# Mutating a minibinder against Spirosoma 3-hydroxyacyl-ACP dehydratase

The target is 3-hydroxyacyl-ACP dehydratase from Spirosoma.

Target sequence: MQPFLHQTGFYTIRTCTGDRQQLRATICFNRDHTIYAGHFPDRPITPGVCLYQLVKEIGMLGWQLPLRLLRAGSMKFLRLVPPTDPDIIVSLRADWTDETTVSVAATVQSGEHVAGKFQVVFSTLSYS

Starting binder: QSYSYRFEYEDDPEENIEILTIEEDYGPDDPIRYTLKPSPDRLTIIIENLKTGKRTRYTFPAQ

Here is the predicted structure of the unmutated complex.
Amino acid sequence: MQPFLHQTGFYTIRTCTGDRQQLRATICFNRDHTIYAGHFPDRPITPGVCLYQLVKEIGMLGWQLPLRLLRAGSMKFLRLVPPTDPDIIVSLRADWTDETTVSVAATVQSGEHVAGKFQVVFSTLSYS
Amino acid sequence: QSYSYRFEYEDDPEENIEILTIEEDYGPDDPIRYTLKPSPDRLTIIIENLKTGKRTRYTFPAQ
């Protein structure tokens, strides 16, 4: 699986640090992306599904592993994120239940506010 | 500041596809359903307004 939002310039990464147990990244969304013309005219807001995909992609990039969603325990969308918000902070905490399965607790933060919270389980196995 | 949401997850390991459907409510005029379809060569996001039925498909990379 590829980090397609990153590869196509939907967001840029300023920093990404961490280890196998935790990642922290700072990113900016691309306000000129065509998705914002339709979501929503004159009020651009990052789709909530893109916040989830961002978390998955930071995991893939930071751990240098493919990730496939096995389970979603929760997804909470707590604040709207305009693409013009300054540096967005993505934080992942990992609990590796075995070599290829990781339980992830993640937040996406804009300024002082958590905008998204996710509890998900990924596999690092690619489909064959 | 929580928004209404519902999600469904569908896994198809033979097709190398995971499908995540999320419904978000951006106000009375914008009840939105997203479908996220990652695949080996692209990511597809479908955005549907459940009130109007307008449906827009985005691919990454664009087609």
């Amino acid at each position: 699986m590829q980090p397609f939002l990153h590869q196509t310039g939907f967001y840029t990464i300023r920093t990404c640090t961490g280890d196998r147990q935790q990642l922290r990244a700072t990113i900016c969304f691309n306000r000129d992306h065509t998705i914002y013309a339709g979501h929503f005219p004159d009020r651009p807001i990052t789709p909530g599904v893109c916040l989830y995909q961002l978390v998955k992609e930071i995991g893939m990039l930071g751990w240098q592993l493919p990730l496939r969603l096995l389970r979603a325990g929760s997804m909470k969308f707590l604040r709207l994120v305009p693409p013009t918000d300054p540096d967005i902070i993505v934080s992942l905490r990992a609990d590796w239940t075995d070599e290829t399965t990781v339980s992830v607790a993640a937040t996406v933060q804009s300024g002082e506010h958590v905008a998204g919270k996710f509890q998900v389980v990924f596999s690092t196995l690619s489909y064959s | 500041q929580s928004y209404s949401y519902r999600f469904e997850y569908e896994d198809d390991p033979e097709e190398n596809i995971e499908i995540l459907t999320i419904e978000e409510d951006y106000g009375p005029d914008d009840p939105i359903r997203y479908t996220l379809k990652p695949s080996p060569d692209r990511l597809t996001i479908i955005i549907e307004n459940l009130k109007t039925g307008k449906r827009t498909r985005y691919t990454f990379p664009a087609q």

All structures and binding effects described here are predicted by computation, and none has been measured.

## 1. L20S/Y58F

In the starting binder, Leu20 rests against target Tyr52 and Met75, and Tyr58 against target Ile35. The pair is predicted to be neutral, so the start remains the current lead. Ser20 makes no lasting contact, while Phe58 stays on Ile35, suggesting that the hydroxyl is dispensable. The binder also shifts, bringing its Phe7 onto target Val49 and Tyr52, which may compensate for the missing leucine.

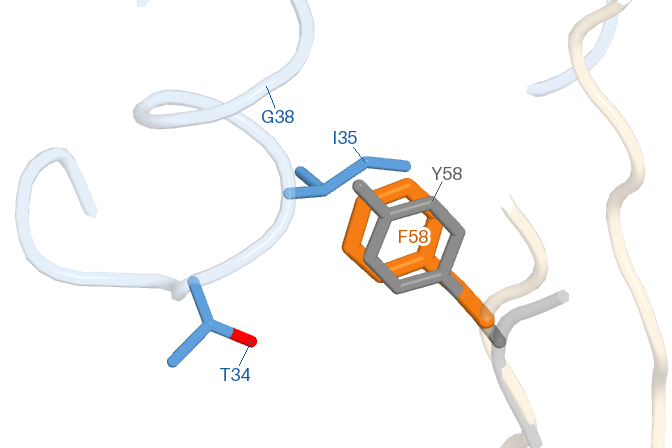
Y58F, with the old side chain in gray, the new one in orange, and target Thr34, Ile35 and Gly38 in blue. Each close-up shows one of several predicted models, with close polar atoms joined by dashes; the description keeps to bonds found in a majority of the models.

## 2. Y5W/N16G

Binder Tyr5 lies along target Met75, Lys76 and Phe77 and hydrogen-bonds to the Met75 backbone, while Asn16 touches target Tyr127. Predicted binding is essentially unchanged, and the mutations are not kept. Trp5 retains only Phe77 and Gly16 has no stable partner, so the lost contacts seem to matter little.

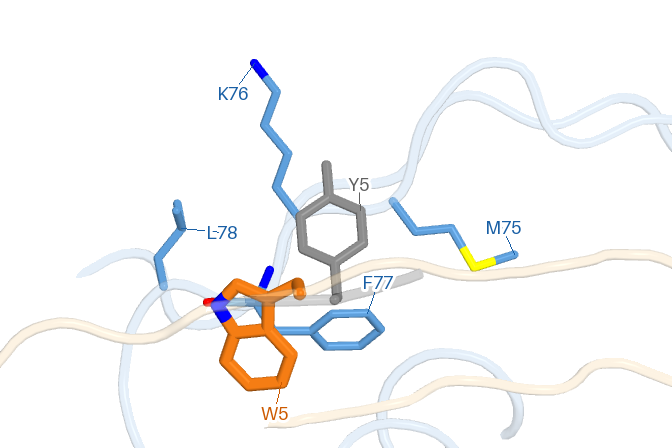
Y5W beside target Met75, Lys76, Phe77 and Leu78.

## 3. N16M/I45W

Binder Asn16 sits against target Tyr127, and Ile45, on the fourth strand, against target Val49. This variant is predicted to be strongly deleterious. Met16 keeps Tyr127, and Trp45 reaches target Leu5, Phe10, Ile35, Val49 and Cys50, but binder Ile47 loses target His39. Despite the added contacts, the indole may be too bulky to let the surrounding sheet settle.

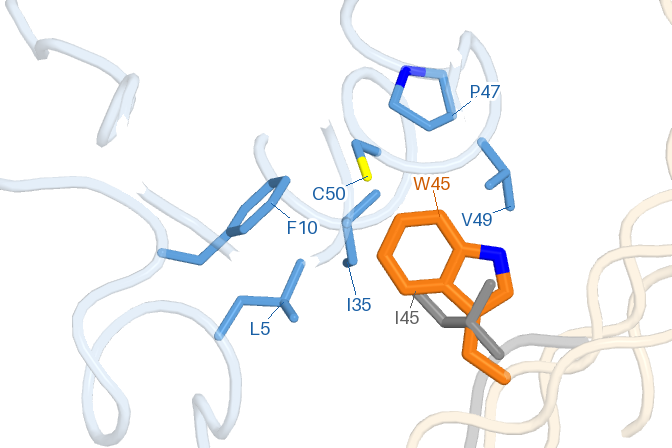
I45W among target Leu5, Phe10, Ile35, Pro47, Val49 and Cys50.

## 4. D41P/Y58L

Asp41, in a binder loop, only grazes target Phe4, and binder Tyr58 leans on target Ile35. The result is a poorer predicted binder. Both new residues keep those partners, but binder Ile45 comes away from target Val49. Leucine may be a weak substitute for a flat ring, or proline may strain the loop.

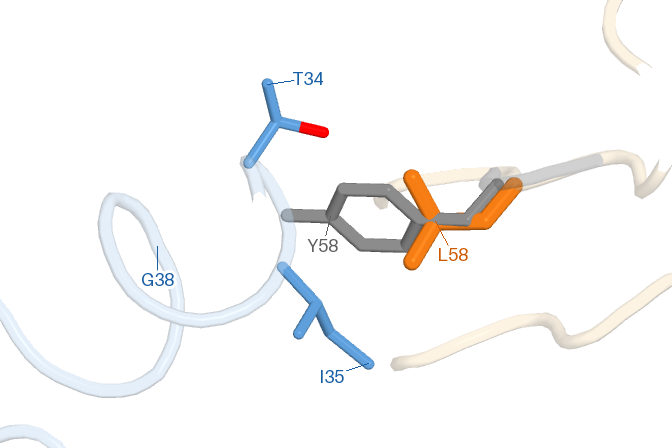
Y58L next to target Thr34, Ile35 and Gly38.

## 5. S2A/F7Q

Binder Ser2 brushes target Phe77 and Leu78, and Phe7, on the first strand, contacts target Ala72. The pair is predicted to be beneficial and becomes the current lead.

Ala2 has no consistent contact, while Gln7 hydrogen-bonds to the Ala72 backbone. Binder Leu20 gains target Leu69 and binder Ile22 gains target Met75, although the salt bridge from binder Asp11 to target Arg68 disappears. An amide plausibly suits the backbone of this target strand better than a phenyl ring, but neither mutation is tested alone.

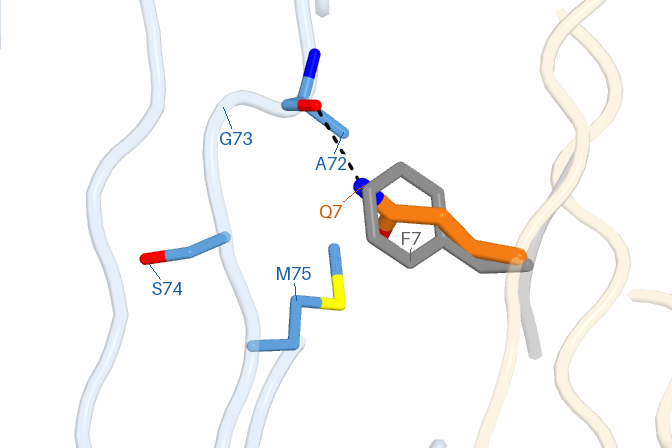
F7Q alongside target Ala72, Gly73, Ser74 and Met75.

## 6. N16G/P38T

In the current lead, Asn16 is only marginally in reach of target Arg68 and Tyr127, and Pro38 meets target Met1. These mutations are predicted to be neutral and are left behind. Thr38 keeps Met1, and Gly16 skims target Met1 and Tyr127. Both positions look peripheral.

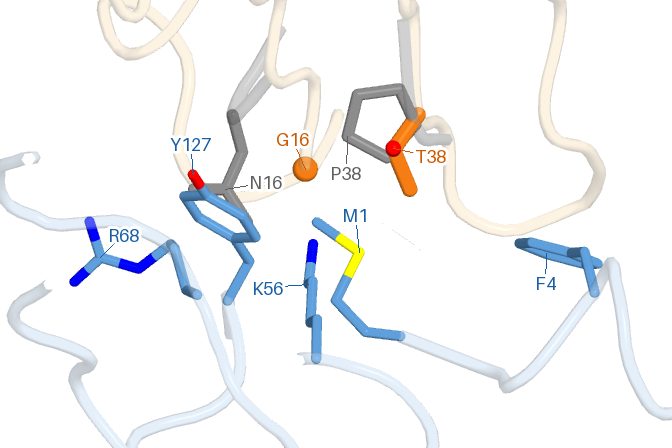
P38T and N16G with target Met1, Phe4, Lys56, Arg68 and Tyr127.

## 7. D11L/P38Q

Binder Asp11 now has no stable partner, and Pro38 sits on target Met1. The variant is neither a better nor a poorer predicted binder, so the current lead stands. Leu11 finds target Leu69 and Leu70, and Gln38 adds a hydrogen bond to target Gln53. Losses along the binder's second strand, at Leu20, Ile22 and Glu24, may cancel those gains.

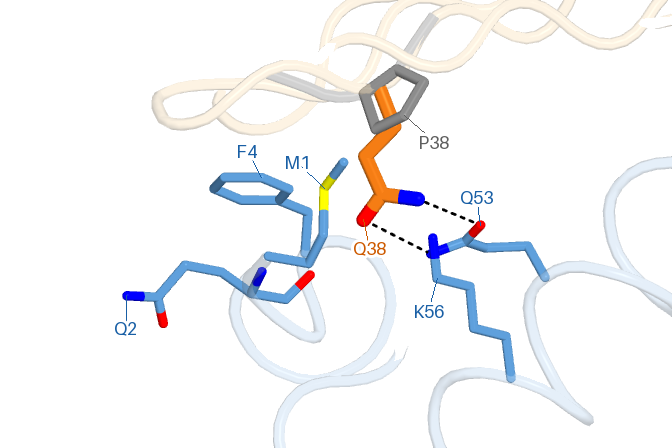
P38Q near target Met1, Phe4, Gln53 and Lys56.

## 8. Q7Y/Y58L

Binder Gln7 hydrogen-bonds to the backbone of target Ala72, and Tyr58 covers target Ile35. Together the mutations are predicted to be deleterious. Tyr7 spreads over target Ala72, Ser74 and Met75 and bonds to the Gly73 backbone. Leu58 holds on to Ile35, but binder Ile47 loses it. Y58L also appears in variant 4, which casts suspicion on the leucine without clearing Tyr7.

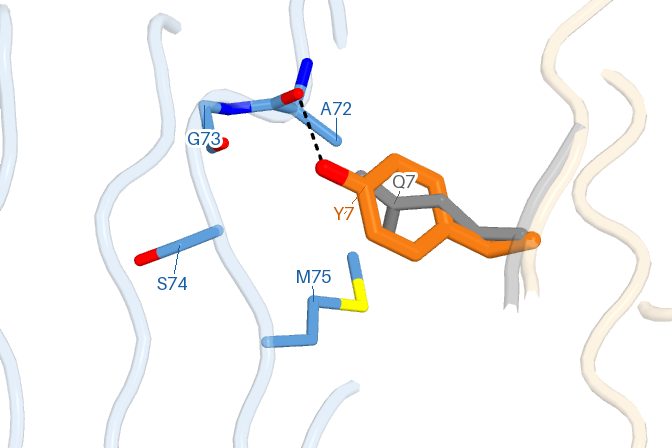
Q7Y against target Ala72, Gly73, Ser74 and Met75.

## 9. Y3V/Y5I

On the binder's first strand, Tyr3 touches target Phe77 and Tyr5 touches target Met75. Replacing both is predicted to be neutral, and the current lead is retained. Val3 now meets Met75, Ile5 meets target Leu69 and Ala72, and binder Gln1 takes over Phe77. This strand can apparently lie along the target in more than one way.

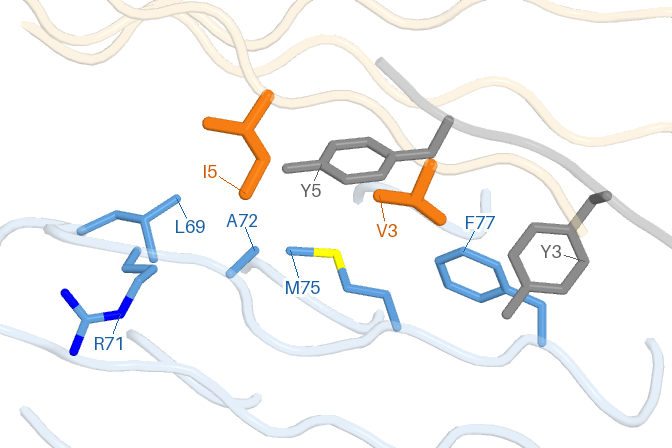
Y5I and Y3V, with the old binder overlaid on the new pose, near target Leu69, Ala72, Met75 and Phe77.

## 10. D41L/F60Q

Binder Asp41 makes glancing contact with target Phe4, while Phe60 nestles among target Phe4, Leu5, Thr8 and His33. This is a poorer predicted binder than the current lead. Leu41 stays marginal, and Gln60 hydrogen-bonds to Thr8 and His33 but gives up Phe4 and Leu5. The polar bonds probably do not repay the lost hydrophobic burial.

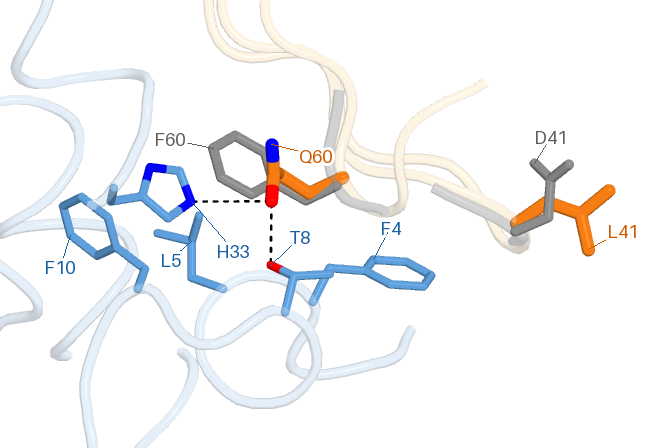
F60Q and D41L with target Phe4, Leu5, Thr8, Phe10 and His33.

## 11. Y3A/E24Y

Binder Tyr3 and Glu24 both touch target Phe77, and Glu24 also hydrogen-bonds to the backbone of target Gly48. The predicted effect is neutral, and neither mutation is adopted. Ala3 and Tyr24 both still reach Phe77. Binder Tyr34 picks up a bond to Gly48, which may explain why the glutamate can be spared.

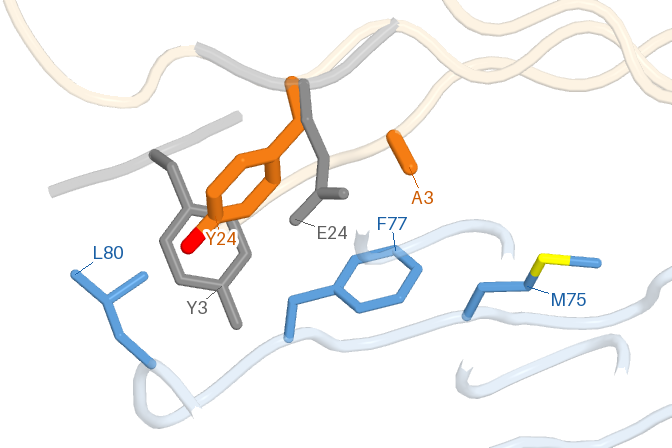
Y3A and E24Y by target Met75, Phe77 and Leu80, with the old binder superimposed on the new pose.

## 12. L36F/I45L

Binder Leu36 contacts target Val49 and Tyr52, and Ile45 meets the same valine from the neighboring strand. The combination is predicted to be deleterious. Phe36 keeps Val49 but trades Tyr52 for target Gln53, and Leu45 is only loosely in touch with target Ile35, Val49 and Cys50. Both replacements are hydrophobic, so shape seems to matter over this helix.

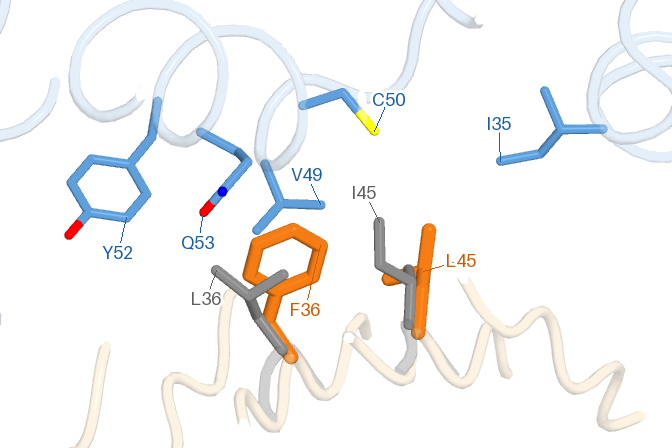
L36F and I45L around target Ile35, Val49, Cys50, Tyr52 and Gln53.

## 13. Y26N/F60S

Binder Tyr26 fits against target His39, Phe40, Ile45 and Leu80 and hydrogen-bonds to the Gly48 backbone. Binder Phe60 covers target Phe4, Leu5, Thr8 and His33. Swapping both gives a poorer predicted binder. Asn26 has no persistent contact, Ser60 manages only a bond to the Phe4 backbone, and binder Glu24 loses target Gly48 and Phe77. Lost aromatic packing is the likely cause, though each ring's share is unknown.

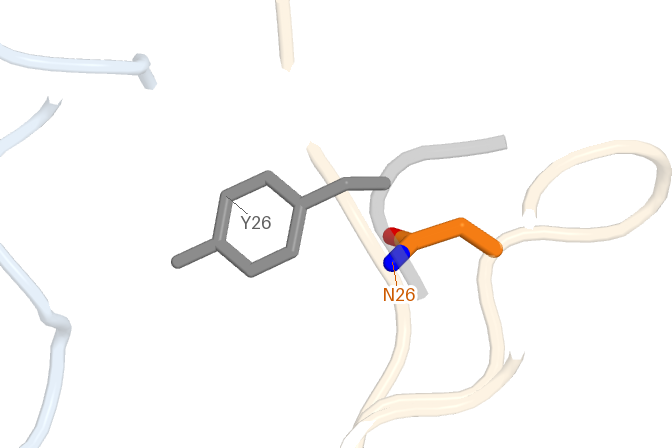
Y26N, with the old binder overlaid on the new pose and no target residue near enough to draw.

## 14. Y58W/F60Y

On the binder's fifth strand, Tyr58 touches target Ile35, and Phe60 touches target Phe4, Leu5, Thr8 and His33. The variant is a much poorer predicted binder. Trp58 adds target Thr34, Tyr60 exchanges Phe4 for Ile35, and binder Ile47 loses Ile35. The larger side chains may crowd one another there, but the contacts alone do not explain so large a drop.

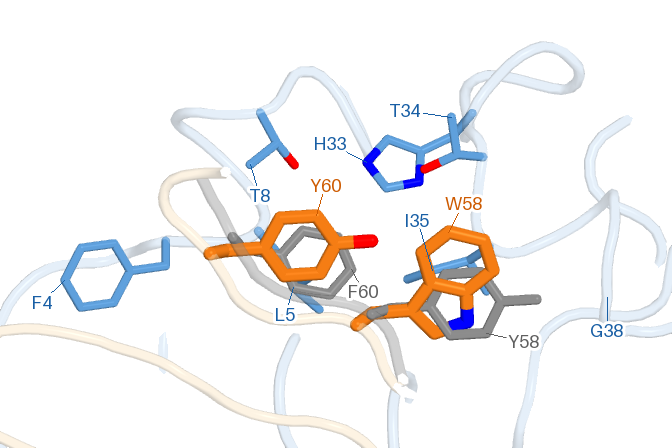
F60Y and Y58W with target Phe4, Leu5, Thr8, His33, Thr34 and Ile35.

## 15. Y9F/E24L

Binder Tyr9 lies on target Leu69 and Leu70 and hydrogen-bonds to the Leu69 backbone. Binder Glu24 touches target Phe77 and bonds to the Gly48 backbone. This variant is a better predicted binder and takes over as the current lead.

Phe9 and Leu24 keep the packing and shed the hydrogen bonds, while binder Tyr34 gains a bond to Gly48. Burying a hydroxyl or carboxylate means stripping water from it, so nonpolar side chains may make the same contacts more cheaply. Either mutation could be responsible.

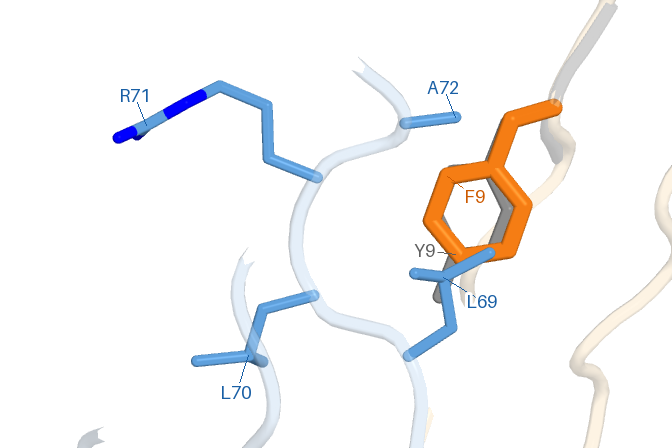
Y9F beside target Leu69, Leu70, Arg71 and Ala72.

## 16. I22L/T35I

Binder Ile22 sits among target Val49, Met75 and Phe77, whereas Thr35 has no regular partner on the target. The pair is predicted to be neutral and is not carried forward. Leu22 keeps Val49 and Met75 but not Phe77, and the binder's new Ile35 stays out of the interface. Position 22 seems to tolerate a modest change of shape.

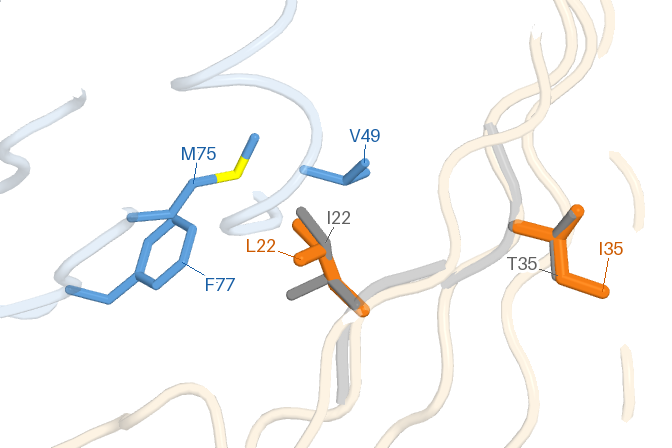
I22L and T35I with target Val49, Met75 and Phe77.

## 17. S4L/D30E

Binder Ser4 makes no lasting contact, while Asp30 touches target Phe40 and forms a salt bridge with target Arg43. The mutations are predicted to be beneficial, and both enter the current lead.

Leu4 lands on target Phe77, and binder Ala2 gains a backbone-to-backbone hydrogen bond with that residue. Glu30 preserves both of the aspartate's interactions. Better anchoring of the first strand is a plausible reason, although the longer acid could also help. A few contacts lapse, including the bond from binder Tyr34 to target Gly48.

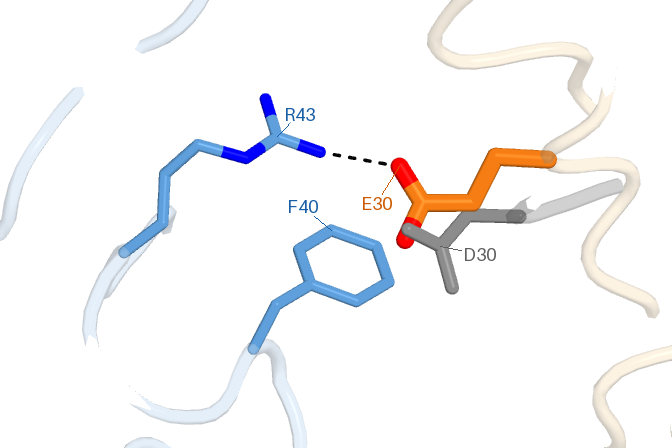
D30E next to target Phe40 and Arg43.

## 18. F9W/I17E

Binder Phe9 rests on target Leu69 and Leu70, and the backbone of Ile17 hydrogen-bonds to target Arg68. The change is predicted to be deleterious. Trp9 keeps both leucines, but Glu17 loses Arg68 and merely brushes target Tyr127. Binder Gln1 lets go of target Leu78, and Ala2 and Leu4 release target Phe77. Either mutation may have nudged the first strand out of its favored position.

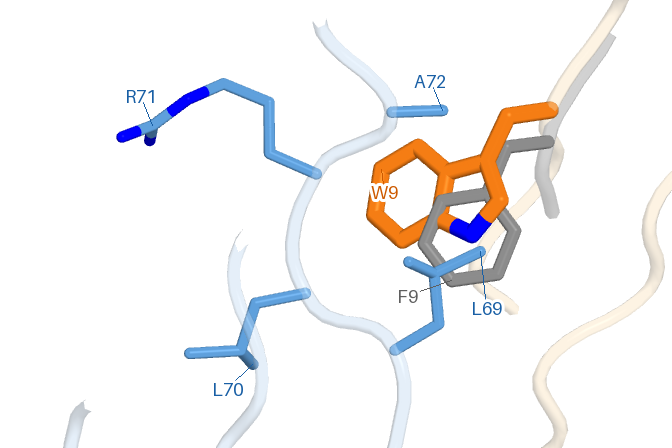
F9W near target Leu69, Leu70, Arg71 and Ala72.

## What this target wants from a binder

The best design is variant 17, which carries S2A/S4L/F7Q/Y9F/E24L/D30E. It is a far better predicted binder than the start, and its interface is modelled with confidence.

Its sequence: QAYLYRQEFEDDPEENIEILTIELDYGPDEPIRYTLKPSPDRLTIIIENLKTGKRTRYTFPAQ

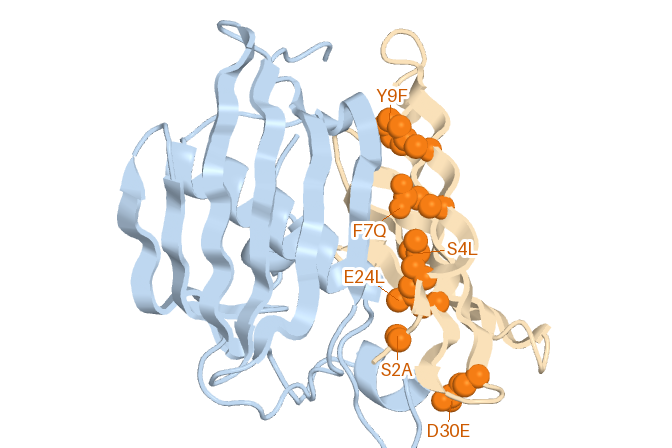
The whole final complex, with the target in pale blue, the binder in pale orange, and side chains that differ from the start as orange spheres.

The predictions favor a binder sheet with a closely fitted hydrophobic center. That means aliphatic Leu36 and Ile45 over target Val49, Tyr26 against target His39 and Phe40, Phe60 against target Phe4, Leu5 and His33, and tyrosine or phenylalanine at position 58 over target Ile35. Since the mutations come in pairs, these individual preferences are inferences. Binder Glu18, Tyr34, Leu43 and Ile47 also make substantial contacts but are never varied.

Around that center, the predictions favor Gln7 bonding to the backbone of target Ala72 and Gly73, Phe9 on target Leu69 and Leu70, leucines at binder positions 4 and 24 on target Phe77, and an acid at position 30 facing target Arg43. Binder positions 3, 5, 11, 16 and 38 look more forgiving.

They disfavor variants that put tryptophan at binder position 9, 45 or 58, reshape positions 36 and 45, replace Phe60, or remove the ring at 26 or 58. Extra contacts or hydrogen bonds are not enough to improve predicted binding here, particularly when they come at the expense of the central packing.